Designing a minibinder against a cupin domain-containing protein

Target sequence: MSDPSPFPSGGGPGGGTVKKPWGWENRFAVTEKYLGKVIHINAGEMLSLQYHRQKDETLLVTKGAMDLQLEDDRGNLQTHRLTPGMARRIVPGRKHRMIGVEACEFFEVSSPEIDDVVRLEDKYGREGTSTA

Starting binder sequence: QLFEGGSREQAFAFGKFVLIYFARKEPGGKKYNFEEIKSYEDAERLLKEAAEKYPDKRPVAEAALRILEENRNR

Modelled complex:
């Protein structure tokens, strides 16, 4: 069972908690200048392998443990085990996937593009979709 | 540089949201709303306090402090 979001609903149009096949995200800030989310991944679940066309984001793990698969400068997907206090920037175009090694949460603050996802592989059948 | 190319405003938002996260997740923790943290310096002070008082929050608080410091003069 996933932990509930620590943030109240709101933060502007498109804010609030969104349930996902792998857990949930809470969009606590939706603004013209930035987007802020808390993301919870259930143990053993994962987000899509994906990239963003414009979104530039930084994540910071706050709870649990996550594997971040992240494309390096040579185009090879590398795996980084992240625990609370560890952070990574994901620039536009960089392929990445988040995997819940155990139930985990991370903070994401990014440029404001809310529906900017190109899904390459998805455990839940969402390949090719762009809706966040 | 975690927010290389980012803005001071984005870094400030990050610091505020970490503090709100701490307050909302723990019973008896300090409570803030987004608007009560009005300055960069308040966010820094409160994150430093959290890092000093709560070893389990220290890694996250220190990461947020680094983000704030990297972007202070942006």
């Amino acid at each position: 069972m996933s932990d509930p979001s620590p943030f109240p609903s709101g933060g502007g149009p498109g804010g609030g908690t969104v349930k996902k096949p792998w857990g949930w995200e809470n969009r606590f800030a939706v603004t013209e200048k930035y987007l802020g989310k808390v993301i919870h991944i259930n143990a053993g679940e994962m987000l899509s392998l994906q990239y963003h066309r414009q979104k530039d984001e930084t994540l910071l793990v706050t709870k649990g443990a996550m594997d971040l698969q992240l494309e390096d400068d040579r185009g090879n997907l590398q795996t980084h085990r992240l625990t609370p206090g560890m952070a990574r920037r994901i620039v536009p175009g960089r392929k990445h996937r988040m995997i819940g090694v155990e139930a985990c949460e991370f903070f994401e603050v990014s440029s404001p593009e809310i529906d900017d996802v190109v899904r390459l592989e998805d455990k839940y059948g969402r390949e090719g979709t762009s809706t966040a | 540089q975690l927010f290389e190319g980012g803005s001071r405003e984005q870094a400030f938002a990050f610091g505020k949201f970490v503090l709100i996260y701490f307050a909302r997740k723990e019973p008896g923790g300090k409570k803030y709303n987004f608007e009560e943290i009005k300055s960069y310096e308040d966010a820094e002070r409160l994150l430093k306090e959290a890092a000093e008082k709560y070893p389990d929050k220290r890694p996250v608080a220190e990461a947020a402090l680094r983000i704030l410091e990297e972007n202070r003069n942006r």

All the structures and binding outcomes that follow are computed predictions rather than laboratory measurements.

Trial 1. What does Phe3Leu do in the binder's N-terminal loop? Result: It is expected to help binding, and Leu3 enters the baseline. Phe3 lies against the target's strand residues Thr58 and Val109, while leucine keeps only Thr58. Losing a contact does not explain a gain, though a smaller hydrophobic side chain may sit more comfortably here.

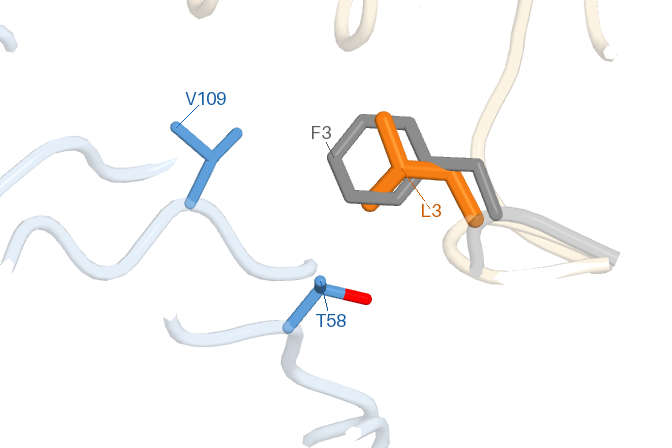
Phe3Leu beside target Thr58 and Val109, with the old side chain gray, the new one orange and the target's residues blue. Dashes in these pictures mark polar contacts in a single prediction; the text follows the consensus of the predictions, so the two can differ.

Trial 2. What if the same position turns polar, with Leu3Gln? Result: The mutation is expected to hurt, so Leu3 stays. Glutamine leaves the target's Thr58 for Arg89. The binder's Leu2 also loses its backbone hydrogen bond to Thr58, and Glu4 its salt bridge to Arg89. A polar side chain seems to draw the loop out of register.

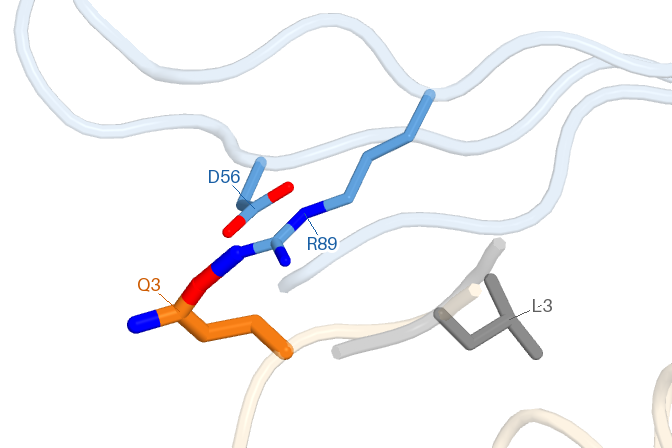
Leu3Gln near target Asp56 and Arg89, with the old binder overlaid on the new pose.

Trial 3. How does the loop respond to Leu2Phe and Glu4Phe together? Result: This pair is expected to help, and both mutations carry forward. Position 4 trades its salt bridge with the target's Arg89 for contact with Thr58 and Val109, while Leu3 leaves Thr58. Position 2 gives up its hold on Thr58 and Ala87 and only grazes Arg89. Covering the strand surface with a ring may be worth more than an exposed charge pair, but the trial cannot divide the credit.

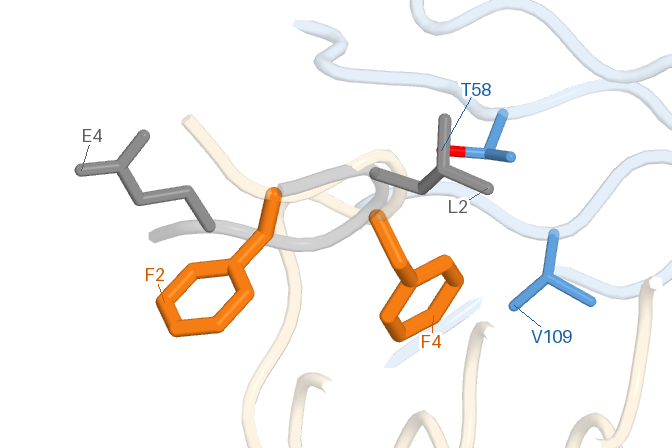
Glu4Phe and Leu2Phe with target Thr58 and Val109, the old binder overlaid on the new pose.

Trial 4. What happens when Ile20Val shortens a side chain in the binder's first helix? Result: Little change is expected, and the baseline keeps Ile20. Isoleucine touches Pro6 and Phe7 in the target's N-terminal loop, whereas valine reaches only Phe7. The binder's Phe17 also slips off the target's Phe107. Neither contact appears to matter much here.

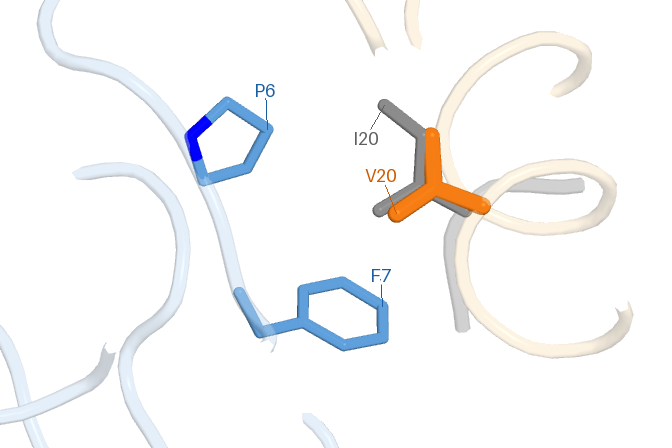
Ile20Val next to target Pro6 and Phe7.

Trial 5. What comes of Gln10Ile, near the start of that helix? Result: Ile10 is expected to help and joins the baseline. Glutamine donates a hydrogen bond to the backbone of the target's Lys33 and leans on Tyr34; isoleucine only brushes these residues and Val109. Meanwhile the binder's loop shifts. Phe2 gains a backbone hydrogen bond to Thr58 and contact with Ala87, Leu3 loses its backbone bond to Thr58, and the Phe4 ring moves from Thr58 toward Tyr34. The benefit may therefore be indirect, with a nonpolar neighbor letting the loop settle.

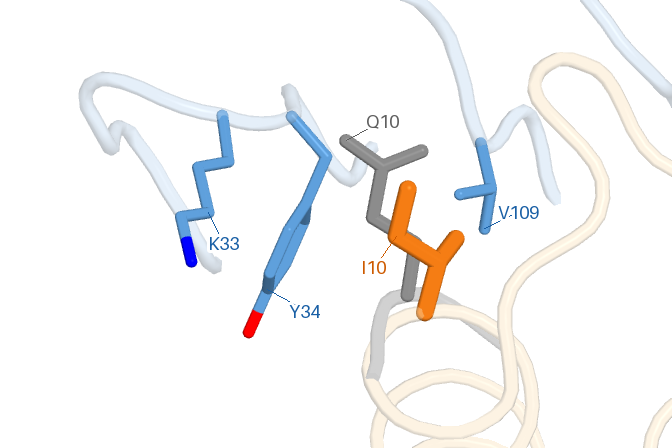
Gln10Ile among target Lys33, Tyr34 and Val109.

Trial 6. How does Phe2Val fare in the binder's loop? Result: It is expected to make little difference, so Phe2 remains. Valine loses the backbone hydrogen bond to the target's Thr58 and the contact with Ala87, and only skims Thr58 and Arg89. That suggests the ring at position 2 is dispensable.

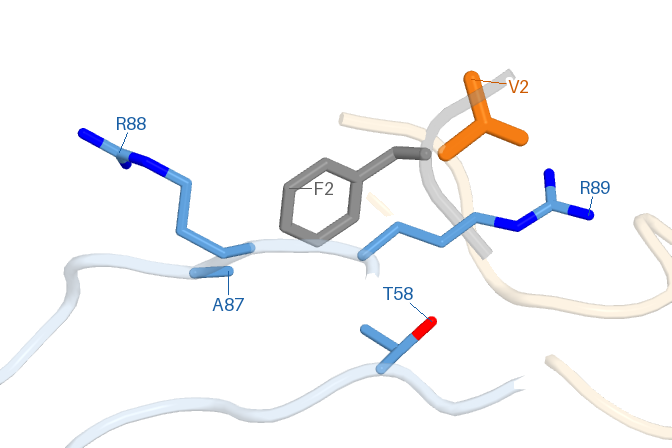
Phe2Val with target Thr58, Ala87, Arg88 and Arg89.

Trial 7. What does reversing a charge with Lys25Asp do, at the far end of the first helix? Result: It is expected to hurt badly, and Lys25 is kept. Lysine forms salt bridges with the target's Asp3 and Glu105 and rests on Pro6, although it is also close to the positive Lys63. The variant cannot be placed reliably on the target, so its contacts are unknown. Repulsion between aspartate and those acidic residues is a plausible cause.

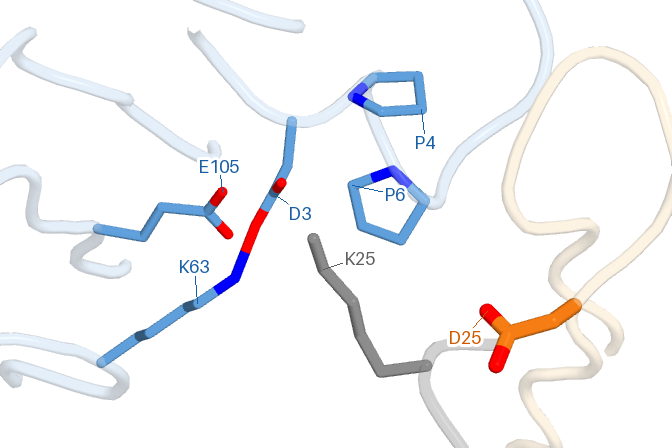
Lys25Asp overlaid on the earlier design's pose, near target Asp3, Pro6, Lys63 and Glu105.

Trial 8. What about Ile20Val combined with Ala61Ile in the binder's third helix? Result: The combination is expected to hurt and is set aside. Val20 loses the target's Phe7, and position 61 makes no lasting target contact with either side chain. The binder's Tyr21 loses its hydrogen bond and packing with Thr62, which Phe22 now touches, and Phe4 leaves Tyr34. Extra bulk at 61 might shift the helices, though this trial does not separate the mutations.

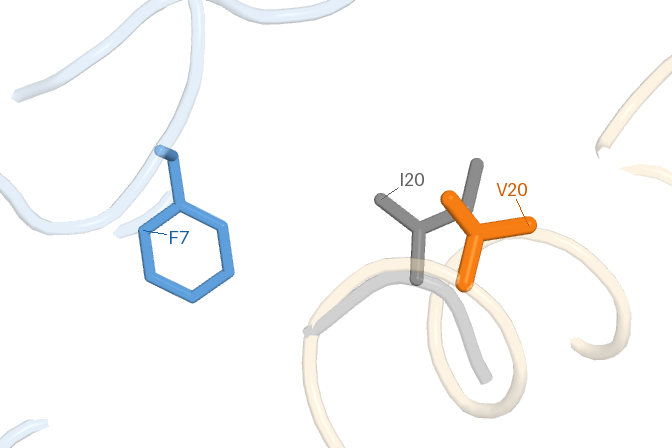
Ile20Val beside target Phe7.

Trial 9. And Phe2Val paired with Lys57Leu, also in the third helix? Result: Binding is expected to stay about level, and neither is adopted. This time Val2 keeps the backbone hydrogen bond to the target's Thr58 and touches Ala87 and Arg88. Position 57 stays clear of the target before and after. Valine fares similarly with or without that hydrogen bond, so position 2 looks forgiving.

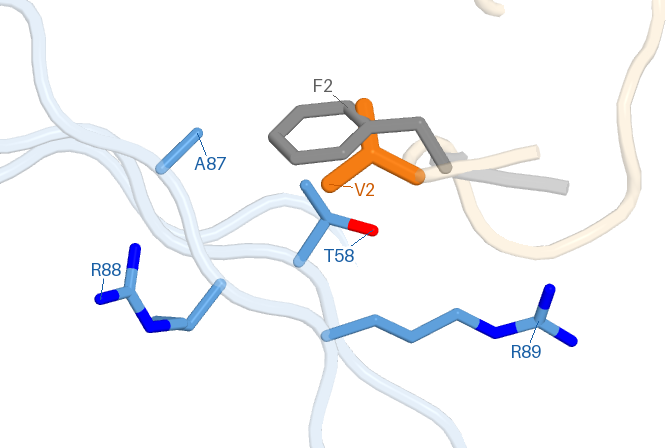
Phe2Val alongside target Thr58, Ala87, Arg88 and Arg89.

Trial 10. What does an added hydroxyl do, with Phe17Tyr in the middle of the first helix? Result: This is expected to hurt a great deal; Phe17 stays. Phenylalanine sits against the target's Phe28, Ala29 and Tyr34, and tyrosine loses Tyr34. Elsewhere, the binder's Phe2 loses its hydrogen bond to Thr58, Phe4 leaves Asp56, and Tyr21 leaves Val38. In this setting the hydroxyl may fit the largely nonpolar patch poorly and displace the helix.

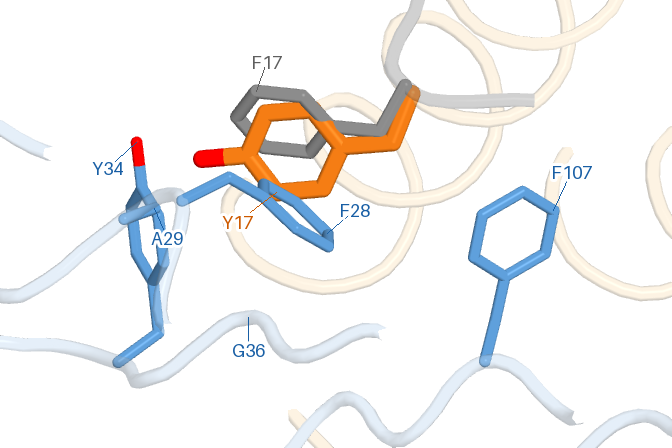
Phe17Tyr among target Phe28, Ala29, Tyr34 and Phe107.

Trial 11. What follows from Phe2Ser in the loop plus Phe17Leu in the helix? Result: Together they are expected to hurt severely, leaving the baseline as it is. Ser2 lets go of the target's Thr58 and Ala87 and scarcely reaches Arg89. Leu17 keeps Phe28 and gains Phe7, but loses Ala29 and Tyr34. The binder's Phe4 leaves Tyr34 and Asp56, and its backbone hydrogen bond to Thr58 passes to Leu3. Both sites lose hydrophobic surface, and either could contribute.

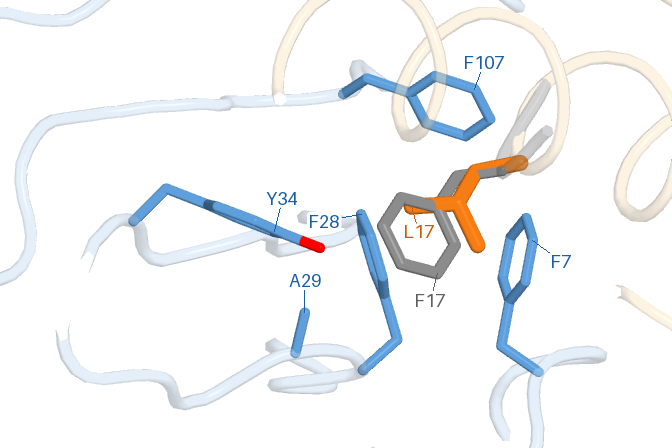
Phe17Leu with target Phe7, Phe28, Ala29 and Tyr34.

Trial 12. How do Ile10Tyr and Lys25Asn act at opposite ends of the first helix? Result: The pair is expected to hurt greatly, and both are dropped. Tyr10 settles against the target's Lys33 and Tyr34, while the binder's Ala13 loses Tyr34, Phe17 loses Ala29, and Phe2 loses Ala87. Asn25 replaces the salt bridges to Asp3 and Glu105 with a hydrogen bond to Lys63. The large ring may push its neighbors away, but the asparagine could also be responsible.

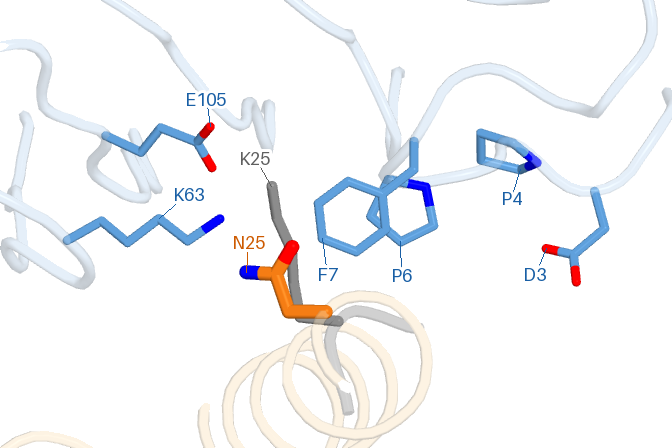
Lys25Asn near target Asp3, Pro6, Lys63 and Glu105.

Trial 13. What if Phe17Tyr comes with Ala13Tyr, one helical turn away? Result: No appreciable change is expected, so the baseline stands. Tyr13 touches the target's Tyr34, as alanine does. Tyr17 again loses Tyr34 and keeps Phe28 and Ala29, but now also reaches Pro6 and Phe107. Compared with trial 10, Ala13Tyr offsets the predicted penalty, perhaps by covering Tyr34 and letting Tyr17 sit differently. What a position tolerates can depend on its neighbors.

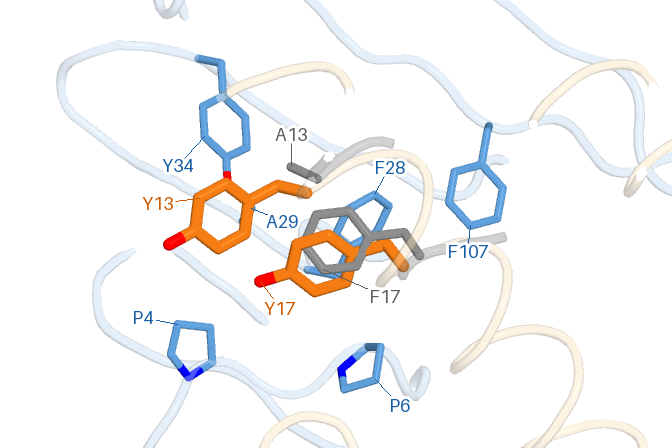
Phe17Tyr and Ala13Tyr with target Pro6, Phe28, Ala29, Tyr34 and Phe107.

Trial 14. How does Ile20Val behave alone on the present baseline? Result: It is expected neither to help nor to hurt, and Ile20 is retained. Both side chains touch the target's Phe7, and the binder's Ile10 gains contact with Tyr34. This implicates Ala61Ile, alone or in combination, in the setback of trial 8, even though position 61 lies off the interface.

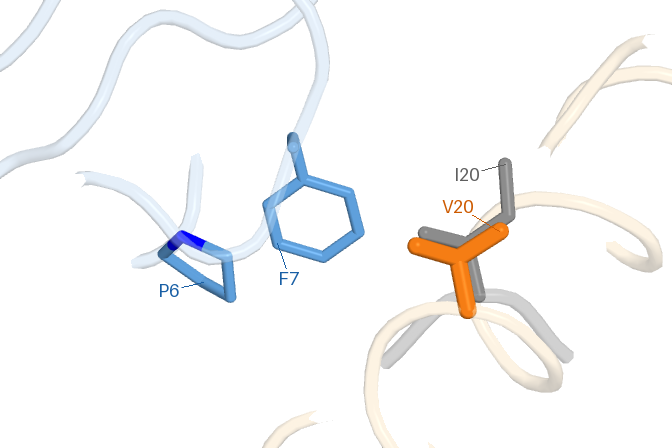
Ile20Val close to target Pro6 and Phe7.

Trial 15. What is the effect of Phe17Leu with Pro59Ala, in the third helix? Result: These mutations are expected to hurt and are not carried forward. Leu17 holds the target's Phe28 and Ala29 but exchanges Tyr34 for Phe107, and the binder's Phe4 loses its backbone hydrogen bond to Thr58. Position 59 only grazes Pro84 and Gly85 either way. Leucine may fill the patch less well than a flat ring, although it is not tested alone.

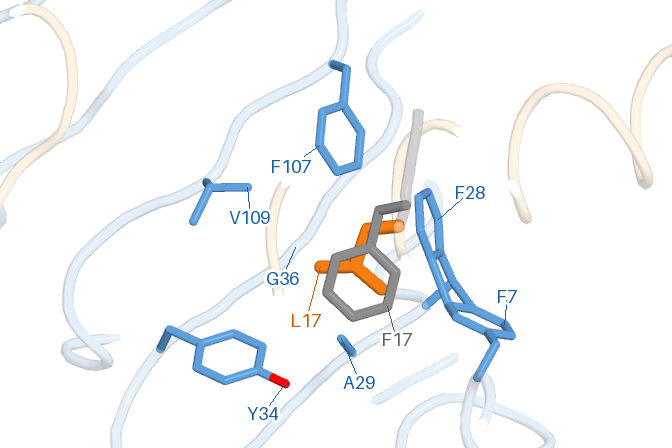
Phe17Leu amid target Phe28, Ala29, Tyr34 and Phe107.

Trial 16. What happens when Lys25Ala trims that side chain to a methyl group? Result: The expected effect is negligible, and Lys25 remains. Alanine gives up the salt bridges to the target's Asp3 and Glu105 and the contact with Pro6, but also escapes the like charge of Lys63. The lysine thus seems to add little overall. Aspartate's penalty in trial 7 more likely reflects what it introduces, and lost salt bridges alone probably do not explain trial 12.

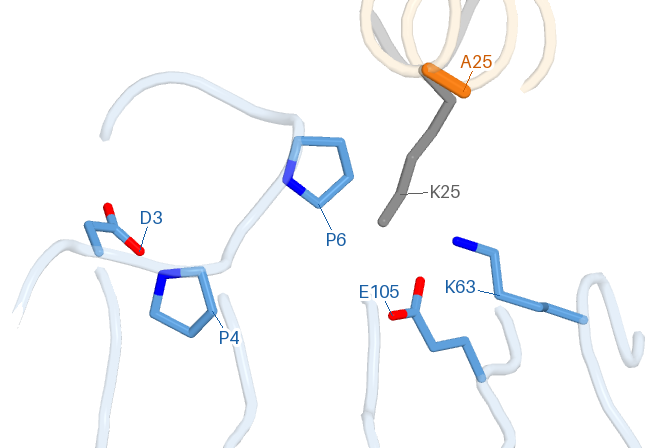
Lys25Ala with target Asp3, Pro6, Lys63 and Glu105.

Trial 17. What about Phe2Trp in the loop together with Tyr21Val in the first helix? Result: They are expected to hurt heavily, so neither is kept. Tyr21 lies among the target's Pro6, Phe7, Val38, Thr62 and Phe107 and hydrogen bonds to Thr62 and Glu105; valine retains only Phe107. Trp2 finds no stable contact, and the binder's Phe4 loses its backbone bond to Thr58. Losing the tyrosine's ring and hydroxyl is the likelier cause, but tryptophan may share the blame.

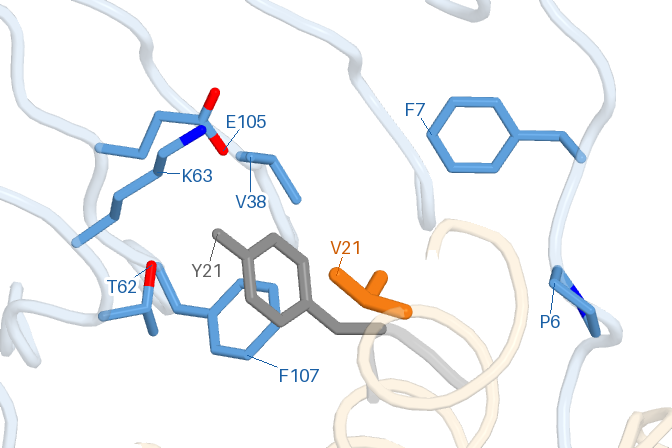
Tyr21Val among target Pro6, Phe7, Val38, Thr62, Glu105 and Phe107.

Trial 18. How does the loop take a negative charge, with Leu3Glu? Result: Glu3 is expected to hurt markedly, and leucine stays. Leu3 only brushes the target's Thr58 and Arg89, whereas glutamate forms a salt bridge with Arg89. However, the binder's Phe2 loses its hydrogen bond to Thr58, and Phe4 comes off Tyr34 and Val109. As with glutamine, reaching for Arg89 appears to unseat the loop.

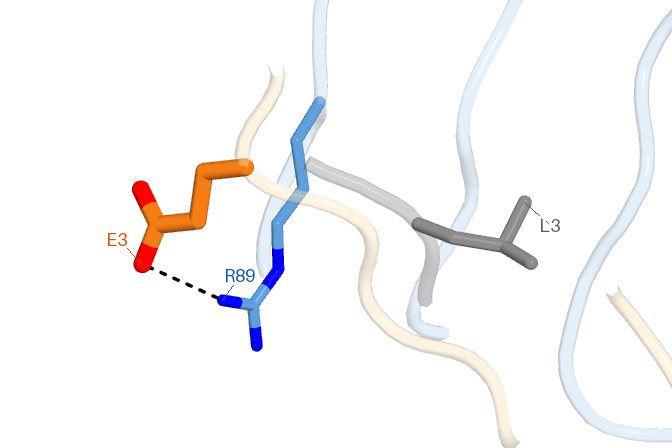
Leu3Glu facing target Arg89, with the old binder overlaid on the new pose.

Trial 19. What do Leu3Phe and Phe4Arg do side by side in the loop? Result: The two are expected to hurt, and the baseline is unchanged. Phe3 takes up contact with the target's Thr58 and Val109. Position 4 surrenders its backbone bond to Thr58 and its packing against Tyr34, Asp56, Val109, Ser110 and Ser111. Arginine instead forms a salt bridge with Asp56, close to the like charge of Arg89. A ring at 3 seems a poor substitute for one at 4, though the mutations are not separated.

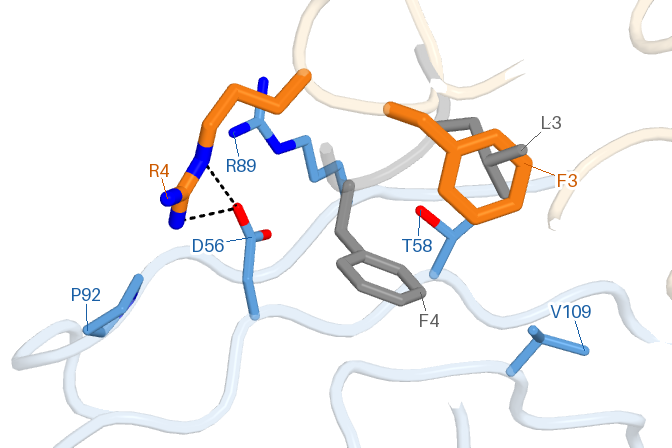
Phe4Arg and Leu3Phe near target Asp56, Thr58, Arg89 and Val109, with the old binder overlaid on the new pose.

The best design overall comes from trial 5 and carries Leu2Phe, Phe3Leu, Glu4Phe and Gln10Ile. It is predicted to bind far better than the starting design, with a confidently modelled interface.

Final binder sequence: QFLFGGSREIAFAFGKFVLIYFARKEPGGKKYNFEEIKSYEDAERLLKEAAEKYPDKRPVAEAALRILEENRNR

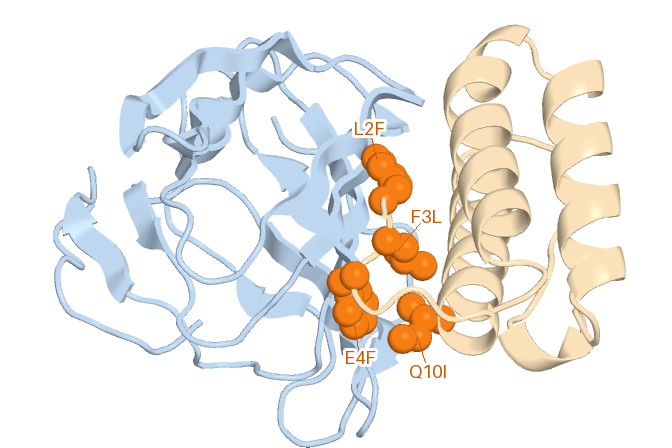
The whole final complex, with the target pale blue, the binder pale orange and the side chains that differ from the start shown as orange spheres.

What does this target want from a binder? The predictions favor hydrophobic coverage of its strands. In the binder's loop, that means phenylalanine at 4 against the target's Tyr34 and Val109, with a backbone hydrogen bond to Thr58, leucine at 3, and phenylalanine or valine at 2. In the first helix they favor isoleucine over glutamine at 10, and phenylalanine at 17 against the target's Phe28, Ala29 and Tyr34. Tyrosine at 21 appears to be an anchor, combining ring contacts with hydrogen bonds to the target's Thr62 and Glu105. Position 20 accepts isoleucine or valine, and 25 lysine or alanine. The binder's Phe14, Val18, Val60 and Ala63 add nonpolar contacts, while Glu9 pairs with the target's Lys33 and Arg24 lies along its N-terminal loop, but none of these is varied.

The predictions disfavor glutamine or glutamate at 3, aspartate at 25, and tyrosine at 17 without the accompanying tyrosine at 13. Less certainly, since the evidence comes from paired mutations, they argue against leucine at 17, a small side chain at 21 and extra bulk at 61. They also disfavor giving up the loop's hydrophobic packing for a salt bridge to the target's Arg89 or Asp56.